Recognition of a bacterial nitroreductase domain by a nanobody

The target is a nitroreductase domain-containing protein from bacteria.

Target sequence: MARSKEADVARLYHLQSSHVRSRPLEPPFDADLQPIRFRTYVGSTRTPLPGRDFAIDAPLGAVLEQRRSHREFALRPMPIETLGRLLHASYGVRGTRNVEGVWSCDRPAPSAGARYPLEIYVATQAVEGVPDGLHHYDPRAHELELRREGLAHATLVDLTLGQDMILNSNVVVVITAVPFRTMWKYGQRGYRFLWLDAGHVGQNLYLVATAMGLGPVGIGGFYDEELKAFLALPAEEDTMYVVCIGQPAPAEGRKGP

Starting nanobody: QVKLQESGGGLVQPGESLTLSCAVSVRTLKYYALGWYRQAPGKQREMVASISHNDDTKYLDSVKGRFTVSRDNTKNTVKLQMNSLKPEDTAIYYCNAENLFTEGDANYWGQGTQVTVSS

Here is the predicted structure of the unmutated complex.
């Protein structure tokens, strides 16, 4: 009964968000209804980040060959520069442009219509110069905005369905979206684009972390509404994906025979 | 780090029983799928029994009705009750845990315990 209902929802969304020749494309909503394009937490404690100078010098083919999920970490201090490079290279703002009076930003992931619906939160542990806690990433200022002081990692284990590797990680990246940033323009179809955007950023995190000798792992299972509440997200902002990043432990005979 | 430790192997006569146990070092076992695999000399590793996070079980056809897998999420253990053992059951038995809710292949293995059934 419940499983049948859940399958119906996914199939219904797929069919109703599909384009068909017999039906006009959904017009955009009024552009004046667009959400604010960048989240800001006024009054929060801010931590400036270095590493905006984008100098990751690794052969792309080698990084793609080496990229894998890592689930065993050795907890050691992480330089703040490493976090700064990770965030800027994965979803920073590289610049803005104006084409015929339309402003957009330039970011290292593709996004439908240059809508960039995502927000980035990081839970940190043992990052030098960064308080242990939950932060929001401000990509324009290249700064962290403190959201919750104190180590969040054990709570995130619970919220991610028992992903114990988090306990020895330096950074847990939570990717969120403000859906109407995209859906005002694309309607129901735009909901598909949110996950494509999140996937692009998730892969950037994998590749950039791998290039810097870090171990990433994507986590797709979590209690969505509880995680949203833990992050204190506004009502219009939803969780999309989680990527956990730590320093790989030395290889052992823990792999099967 | 996730560690698995098997116990309960040994040498037995045909028709006898053994209980294998595996201690799994995780915070919350209920999120894991668990299983037992075996490997005889010169053969490939094969699944013997599995138990899902919802307690659904599957068995290799040749052991069905003789072997029973169970889990105890409070004690962080998975067990394999092996009855009516045959010489063909001789192998190293490995405990397996799979993390179902992360990206990639998240399988963890024990070091194995020898089960020998005299011919």

The site joins the target's basic R67–R71 loop, its L161–D164 segment, and a strand and loop running from G218 to Y223. The binder meets it mainly through CDR1 and CDR3. Numbering is sequential along each chain and follows no antibody scheme. All structures and binding effects here are computed predictions, and none has been measured. Each round edits the best design so far, called the reference.

Round 1. The edits are Y32→N in CDR1 and T102→R in CDR3. Binder Y32 grazes target G162 and D164, while T102 rests against target R71 and hydrogen-bonds to the G218 backbone. With this pair, the binder is predicted to hold the target far more loosely. No reliable pose emerges. An arginine beside target R71 may bring repulsion and crowding, though Y32→N could also contribute. The starting design remains the reference.

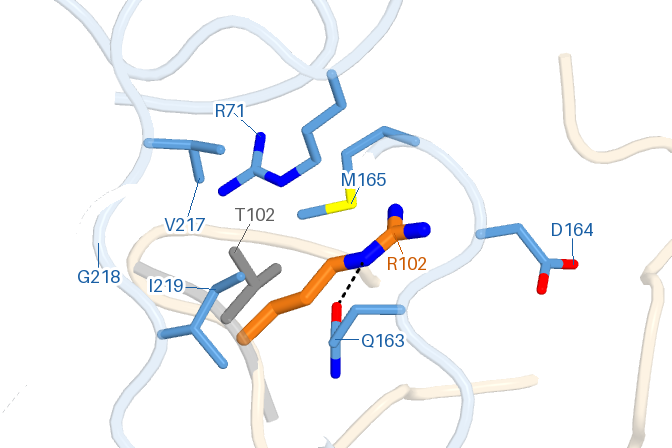
T102→R near target R71, V217 and G218, with the old side chain gray, the new one orange and target residues blue. These views use one predicted model apiece and draw its polar contacts as dashes; the discussion ignores those that don't recur across predictions.

Round 2. The edits are Y31→K in CDR1 and E103→G in CDR3. Binder Y31 lies against target L161 and G162 and hydrogen-bonds to Y223. Binder E103 contacts target G218 and Y241, hydrogen-bonds to Y241, and bonds through its backbone to S69, R71 and G218. Modeling suggests a large loss of affinity, and the pair is dropped. The pose is uncertain, but removing two side chains that cover target surface is a plausible cause.

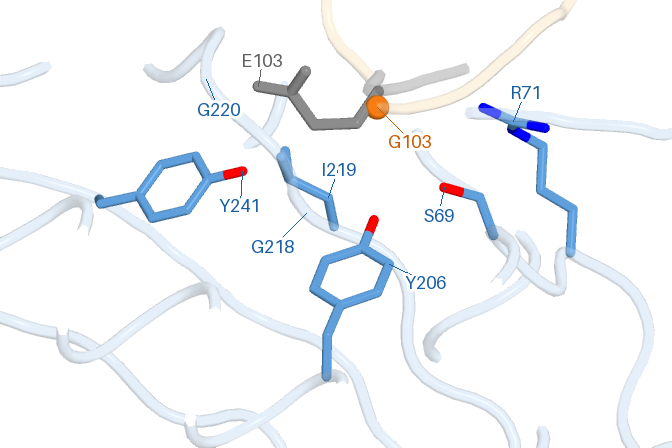
E103→G near target S69, R71, G218 and Y241.

Round 3. Y32→F removes a hydroxyl from the tyrosine that skims target G162 and D164. F101→D replaces a CDR3 ring resting on target L161. Computationally, this binder compares unfavorably with the reference, which stays. It cannot be placed reliably. Aspartate is a poor partner for leucine, although the missing hydroxyl may matter too.

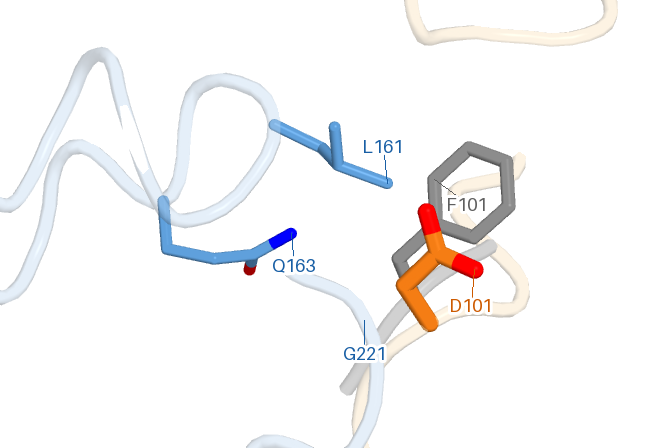
F101→D near target L161, Q163 and G221.

Round 4. F101→L changes the same neighbor of target L161, and Y108→D replaces a CDR3 tyrosine brushing target R71 and E72. When both are applied, binding is expected to weaken, so neither is kept. Again the pose is unresolved. Each edit removes an aromatic ring, and either loss could be responsible.

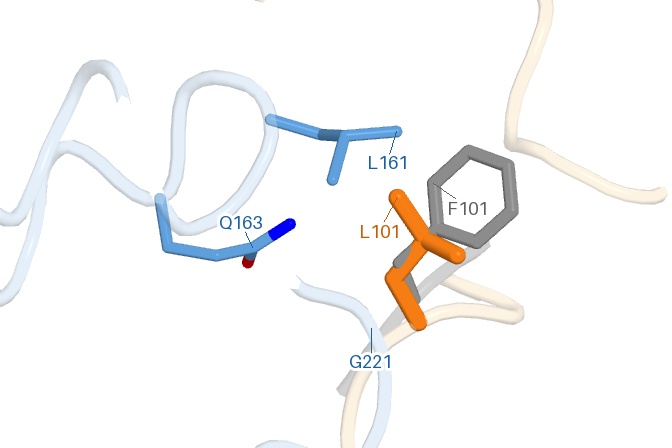
F101→L near target L161, Q163 and G221.

Round 5. G104→E adds a side chain where CDR3 only lightly meets target S69 and R71. This variant's predicted binding is stronger than that of the reference. E104 forms a salt bridge with target R67 and hydrogen-bonds to the side chain and backbone of S69, while binder E103 gives up its backbone bond to S69. The carboxylate probably exploits charged and polar groups that glycine cannot reach. The variant becomes the reference.

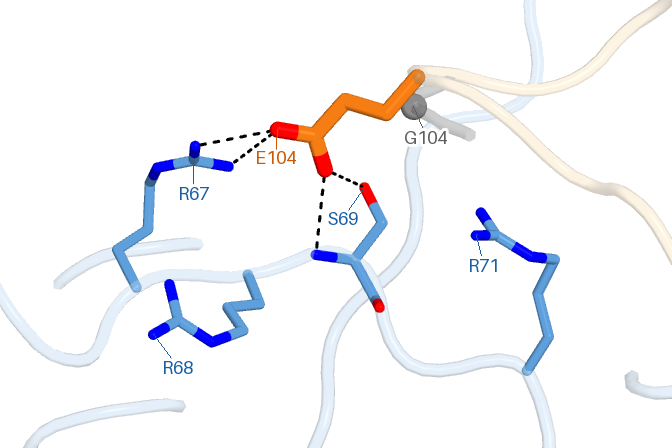
G104→E near target R67, R68, S69 and R71.

Round 6. The edits are D105→N and Y108→L, both in CDR3. Binder D105 hydrogen-bonds through its backbone to target R71, which Y108 just reaches. The pair is predicted to loosen binding greatly and is discarded. No dependable pose is available to explain this. Losing either a negative charge or a ring near the arginine might be costly.

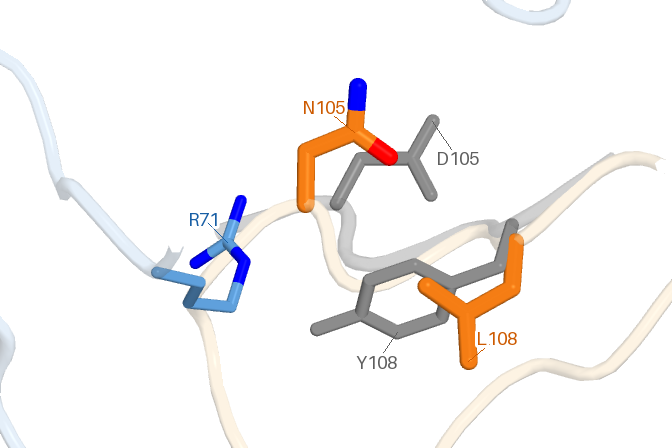
D105→N and Y108→L beside target R71, with the variant overlaid on the reference's pose.

Round 7. Y108→Q alone replaces the tyrosine at the edge of target R71. Modeling suggests that the binder loses affinity, so the tyrosine stays. Q108 makes only glancing contact with target R71 and E72, and the contacts explain little. The ring may support the CDR3 loop or offer the arginine a broad face.

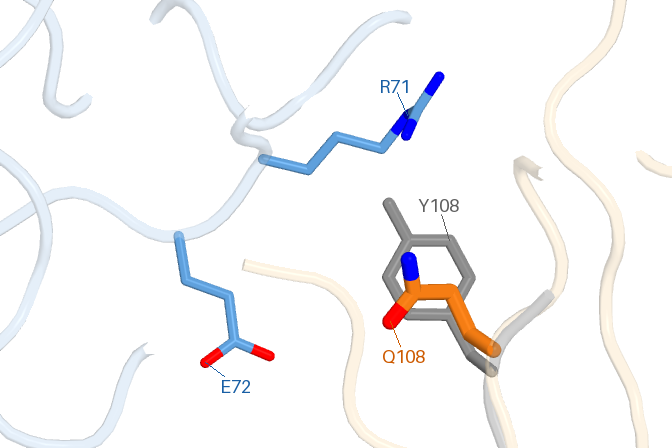
Y108→Q near target R71 and E72.

Round 8. E103→F replaces the glutamate that lies against target G218 and Y241 and hydrogen-bonds to Y241. Computationally, the variant binds favorably compared with the reference and takes its place. F103 loses the bond to Y241 but retains the packing, keeps the backbone bonds to R71 and G218, and restores the one to S69. Binder T102 trades its bond to target G218 for one to R71 and settles against Q163 and V217. A ring probably fills this space better than a partly buried charge.

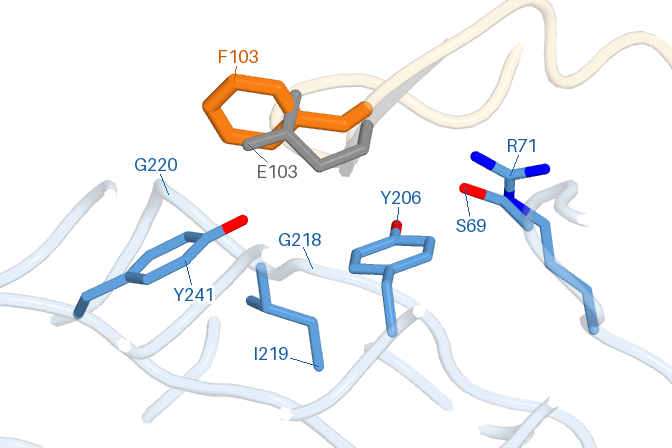
E103→F near target R71, Y206, G218 and Y241.

Round 9. The CDR3 edits are N99→L and D105→N. Binder N99 hydrogen-bonds to target Q163, and the D105 backbone to R71. With both applied, binding is expected to strengthen, and both are carried forward. L99 lies against target G162 and Q163, while N105 keeps the backbone bond. Binder Y32 now hydrogen-bonds to target D164 and the G162 backbone. Binder T102 regains its bond to G218 but leaves Q163 and V217. Nonpolar packing at 99 may seat the loops better, though neither edit is isolated. D105→N is evidently tolerable here, which casts suspicion on Y108→L in round 6.

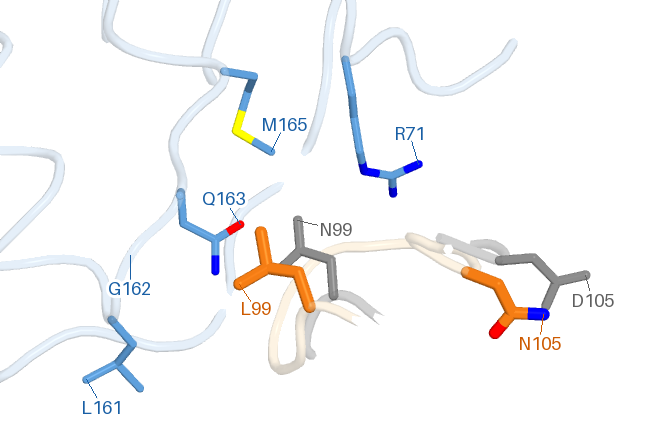
N99→L and D105→N near target R71, G162 and Q163.

Round 10. Y32→M replaces the tyrosine bonded to target G162 and D164, and L99→H replaces the leucine against G162 and Q163. This variant's predicted binding is weaker than that of the reference, which stands. M32 has no lasting target contact, and H99 exchanges the packing for a hydrogen bond to the G162 backbone. Binder T102 also loses its bond to target R71. The new bond probably cannot repay these losses.

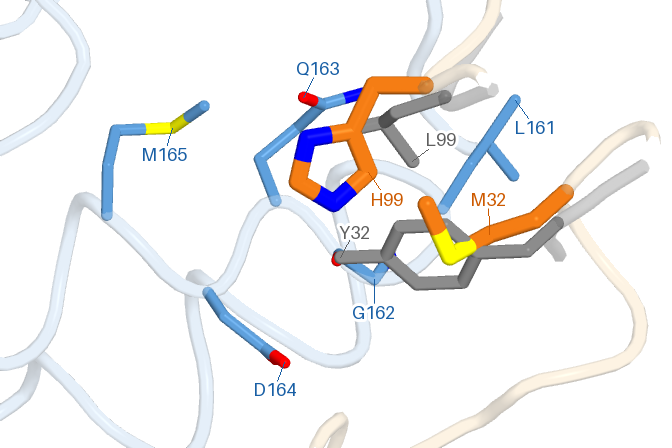
L99→H and Y32→M near target G162, Q163 and D164.

Round 11. The edits are L99→I and Y108→W. Binder L99 contacts target G162 and Q163, while Y108 skims target R71 and M165. The pair is predicted to tighten binding and becomes the reference. I99 preserves the leucine's contacts. W108 lies against R71 and hydrogen-bonds to target E72. The indole is the likelier contributor, since it offers both a broad face and an NH donor, but isoleucine may share the credit.

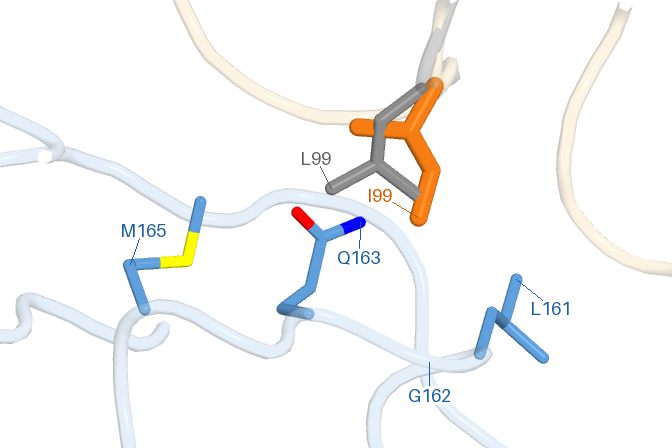
L99→I near target G162, Q163 and M165.

Round 12. The edits are Y31→R and F101→I. Binder Y31 contacts target L161, G162 and Y223, hydrogen-bonding to the last. Binder F101 now rests on target L161 and G221 and pairs its backbone with those of G220 and G221. Modeling suggests a steep fall in affinity, and the reference is retained. No trustworthy pose results. Both rings around L161 are gone, which plausibly undermines this patch.

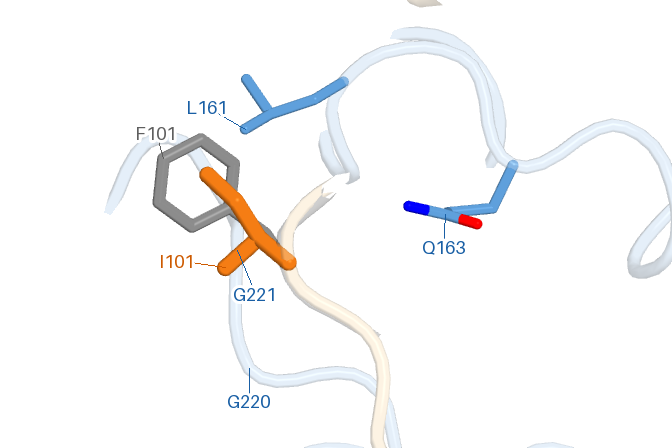
F101→I near target L161, G220 and G221.

Round 13. The CDR3 edits are I99→T and L100→E. Binder I99 covers target G162 and Q163, and the L100 backbone hydrogen-bonds to Q163. Computationally, this binder compares unfavorably with the reference and is set aside. T99 only brushes Q163, while E100 keeps the backbone bond. Binder T102 shifts toward target Q163 and I219, losing its bond to G218. Reduced packing at 99 is a likely cost, and the added charge may be another.

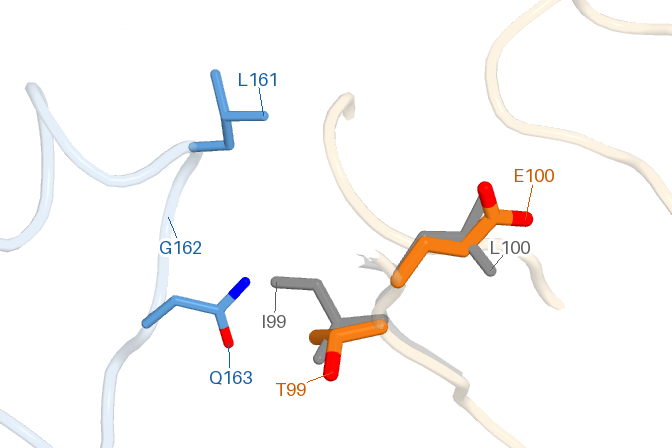
I99→T and L100→E near target L161, G162 and Q163.

Round 14. R27→W replaces a CDR1 arginine that contacts target V157 and L167, forms a salt bridge with D158, and bonds through its backbone to D164. F101→K replaces the ring on target L161 and G221. With both applied, binding is expected to weaken sharply, so neither is kept. W27 adds contact with target A154 but forfeits the salt bridge, and K101 retains the phenylalanine's contacts. Binder Y31 loses its packing with target Y223, and Y32 its bond to D164. A disturbed CDR1 and a charge beside L161 could each be responsible.

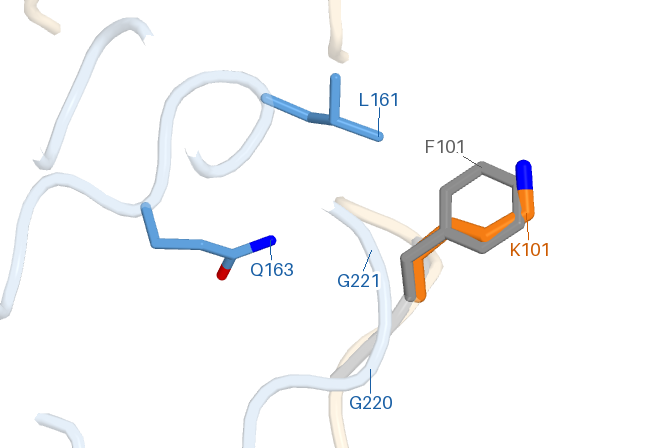
F101→K near target L161, G220 and G221.

Round 15. Y31→A and Y32→L replace the CDR1 tyrosines, which together engage target L161, G162, D164 and Y223. This variant's predicted binding is far weaker than that of the reference, which stays. A31 touches only L161, and L32 finds no stable partner. Binder K30 picks up a hydrogen bond to target Y223, but R27 loses its salt bridge. The smaller side chains apparently cannot replace the tyrosines' combination of surface and hydroxyl groups.

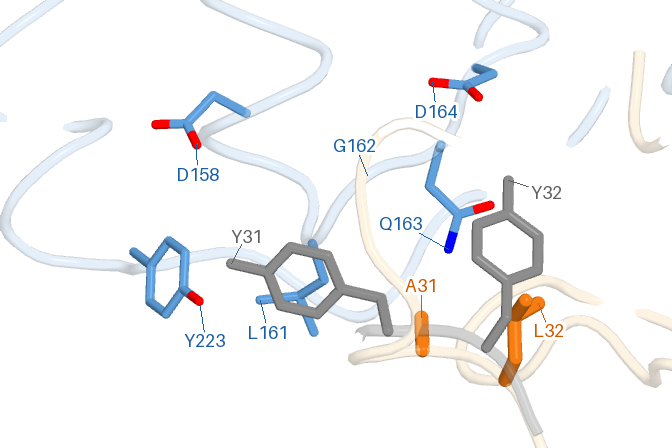
Y31→A and Y32→L near target L161, G162, D164 and Y223.

Round 16. F101→S alone removes the ring from target L161 and G221. The binder is predicted to hold the target more loosely, so phenylalanine stays. S101 preserves the backbone pairing with G220 and G221 but loses the packing, and binder R27 loses its salt bridge to target D158. This isolated edit suggests that the side chain matters beyond its backbone bonds.

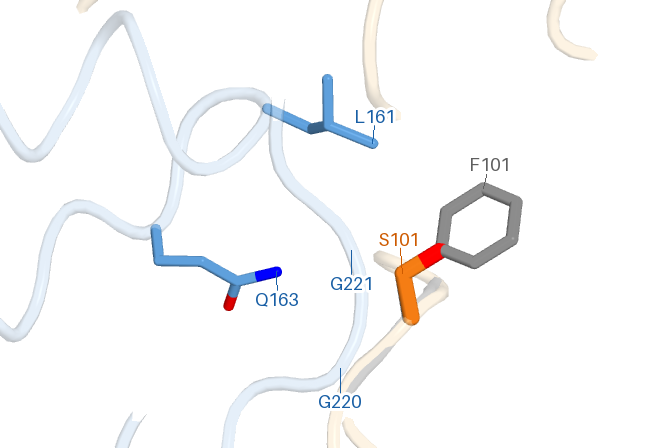
F101→S near target L161, G220 and G221.

Round 17. The edits are I99→K and N105→T. Binder I99 lies against target G162 and Q163, and the N105 backbone bonds to target R71. Modeling suggests a large loss of affinity, and the pair is dropped. Both positions keep their contacts, K99 adds a hydrogen bond to the target L161 backbone, and binder T102 loses its bond to R71. These changes hardly explain so large an effect. Burying a lysine or straining the loop with a branched threonine might.

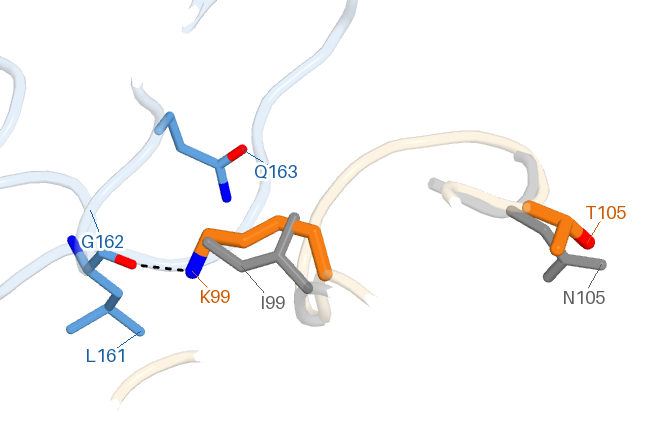
I99→K and N105→T, shown with target L161, G162 and Q163.

The best design overall is the reference from round 11. It carries N99→I, E103→F, G104→E, D105→N and Y108→W, and is predicted to bind far better than the starting nanobody, with a confidently modeled interface.

Final nanobody: QVKLQESGGGLVQPGESLTLSCAVSVRTLKYYALGWYRQAPGKQREMVASISHNDDTKYLDSVKGRFTVSRDNTKNTVKLQMNSLKPEDTAIYYCNAEILFTFENANWWGQGTQVTVSS

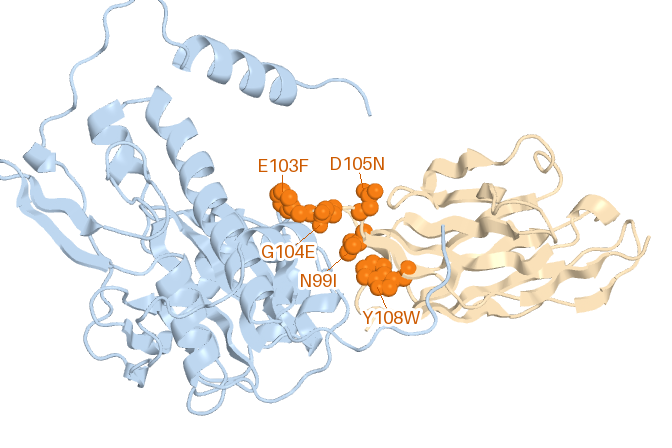
The whole final complex, with the target pale blue, the binder pale orange and side chains that differ from the start as orange spheres.

For this target, the predictions favor a CDR3 that bonds through its backbone to target S69, R71, Q163, G218, G220 and G221, with side chains matched to each patch. The clearest support, from single edits, is for glutamate at binder 104 facing target R67 and S69, phenylalanine at 103 against G218 and Y241, and phenylalanine at 101 against L161. Binder 108 appears to need an aromatic ring beside target R71, with tryptophan also reaching E72. Paired edits point to isoleucine or leucine at 99, threonine at 102, and tolerance of asparagine at 105. In CDR1, they favor keeping Y31 against target L161 and Y223, Y32 bonded to G162 and D164, and R27 opposite D158.

The predictions disfavor removing the rings at binder 31, 32, 101 and 108 and, less certainly, placing charge at 99 through 102 or glycine at 103. An added hydrogen bond is no guarantee of better predicted binding when it comes at the expense of packing or of established bonds nearby.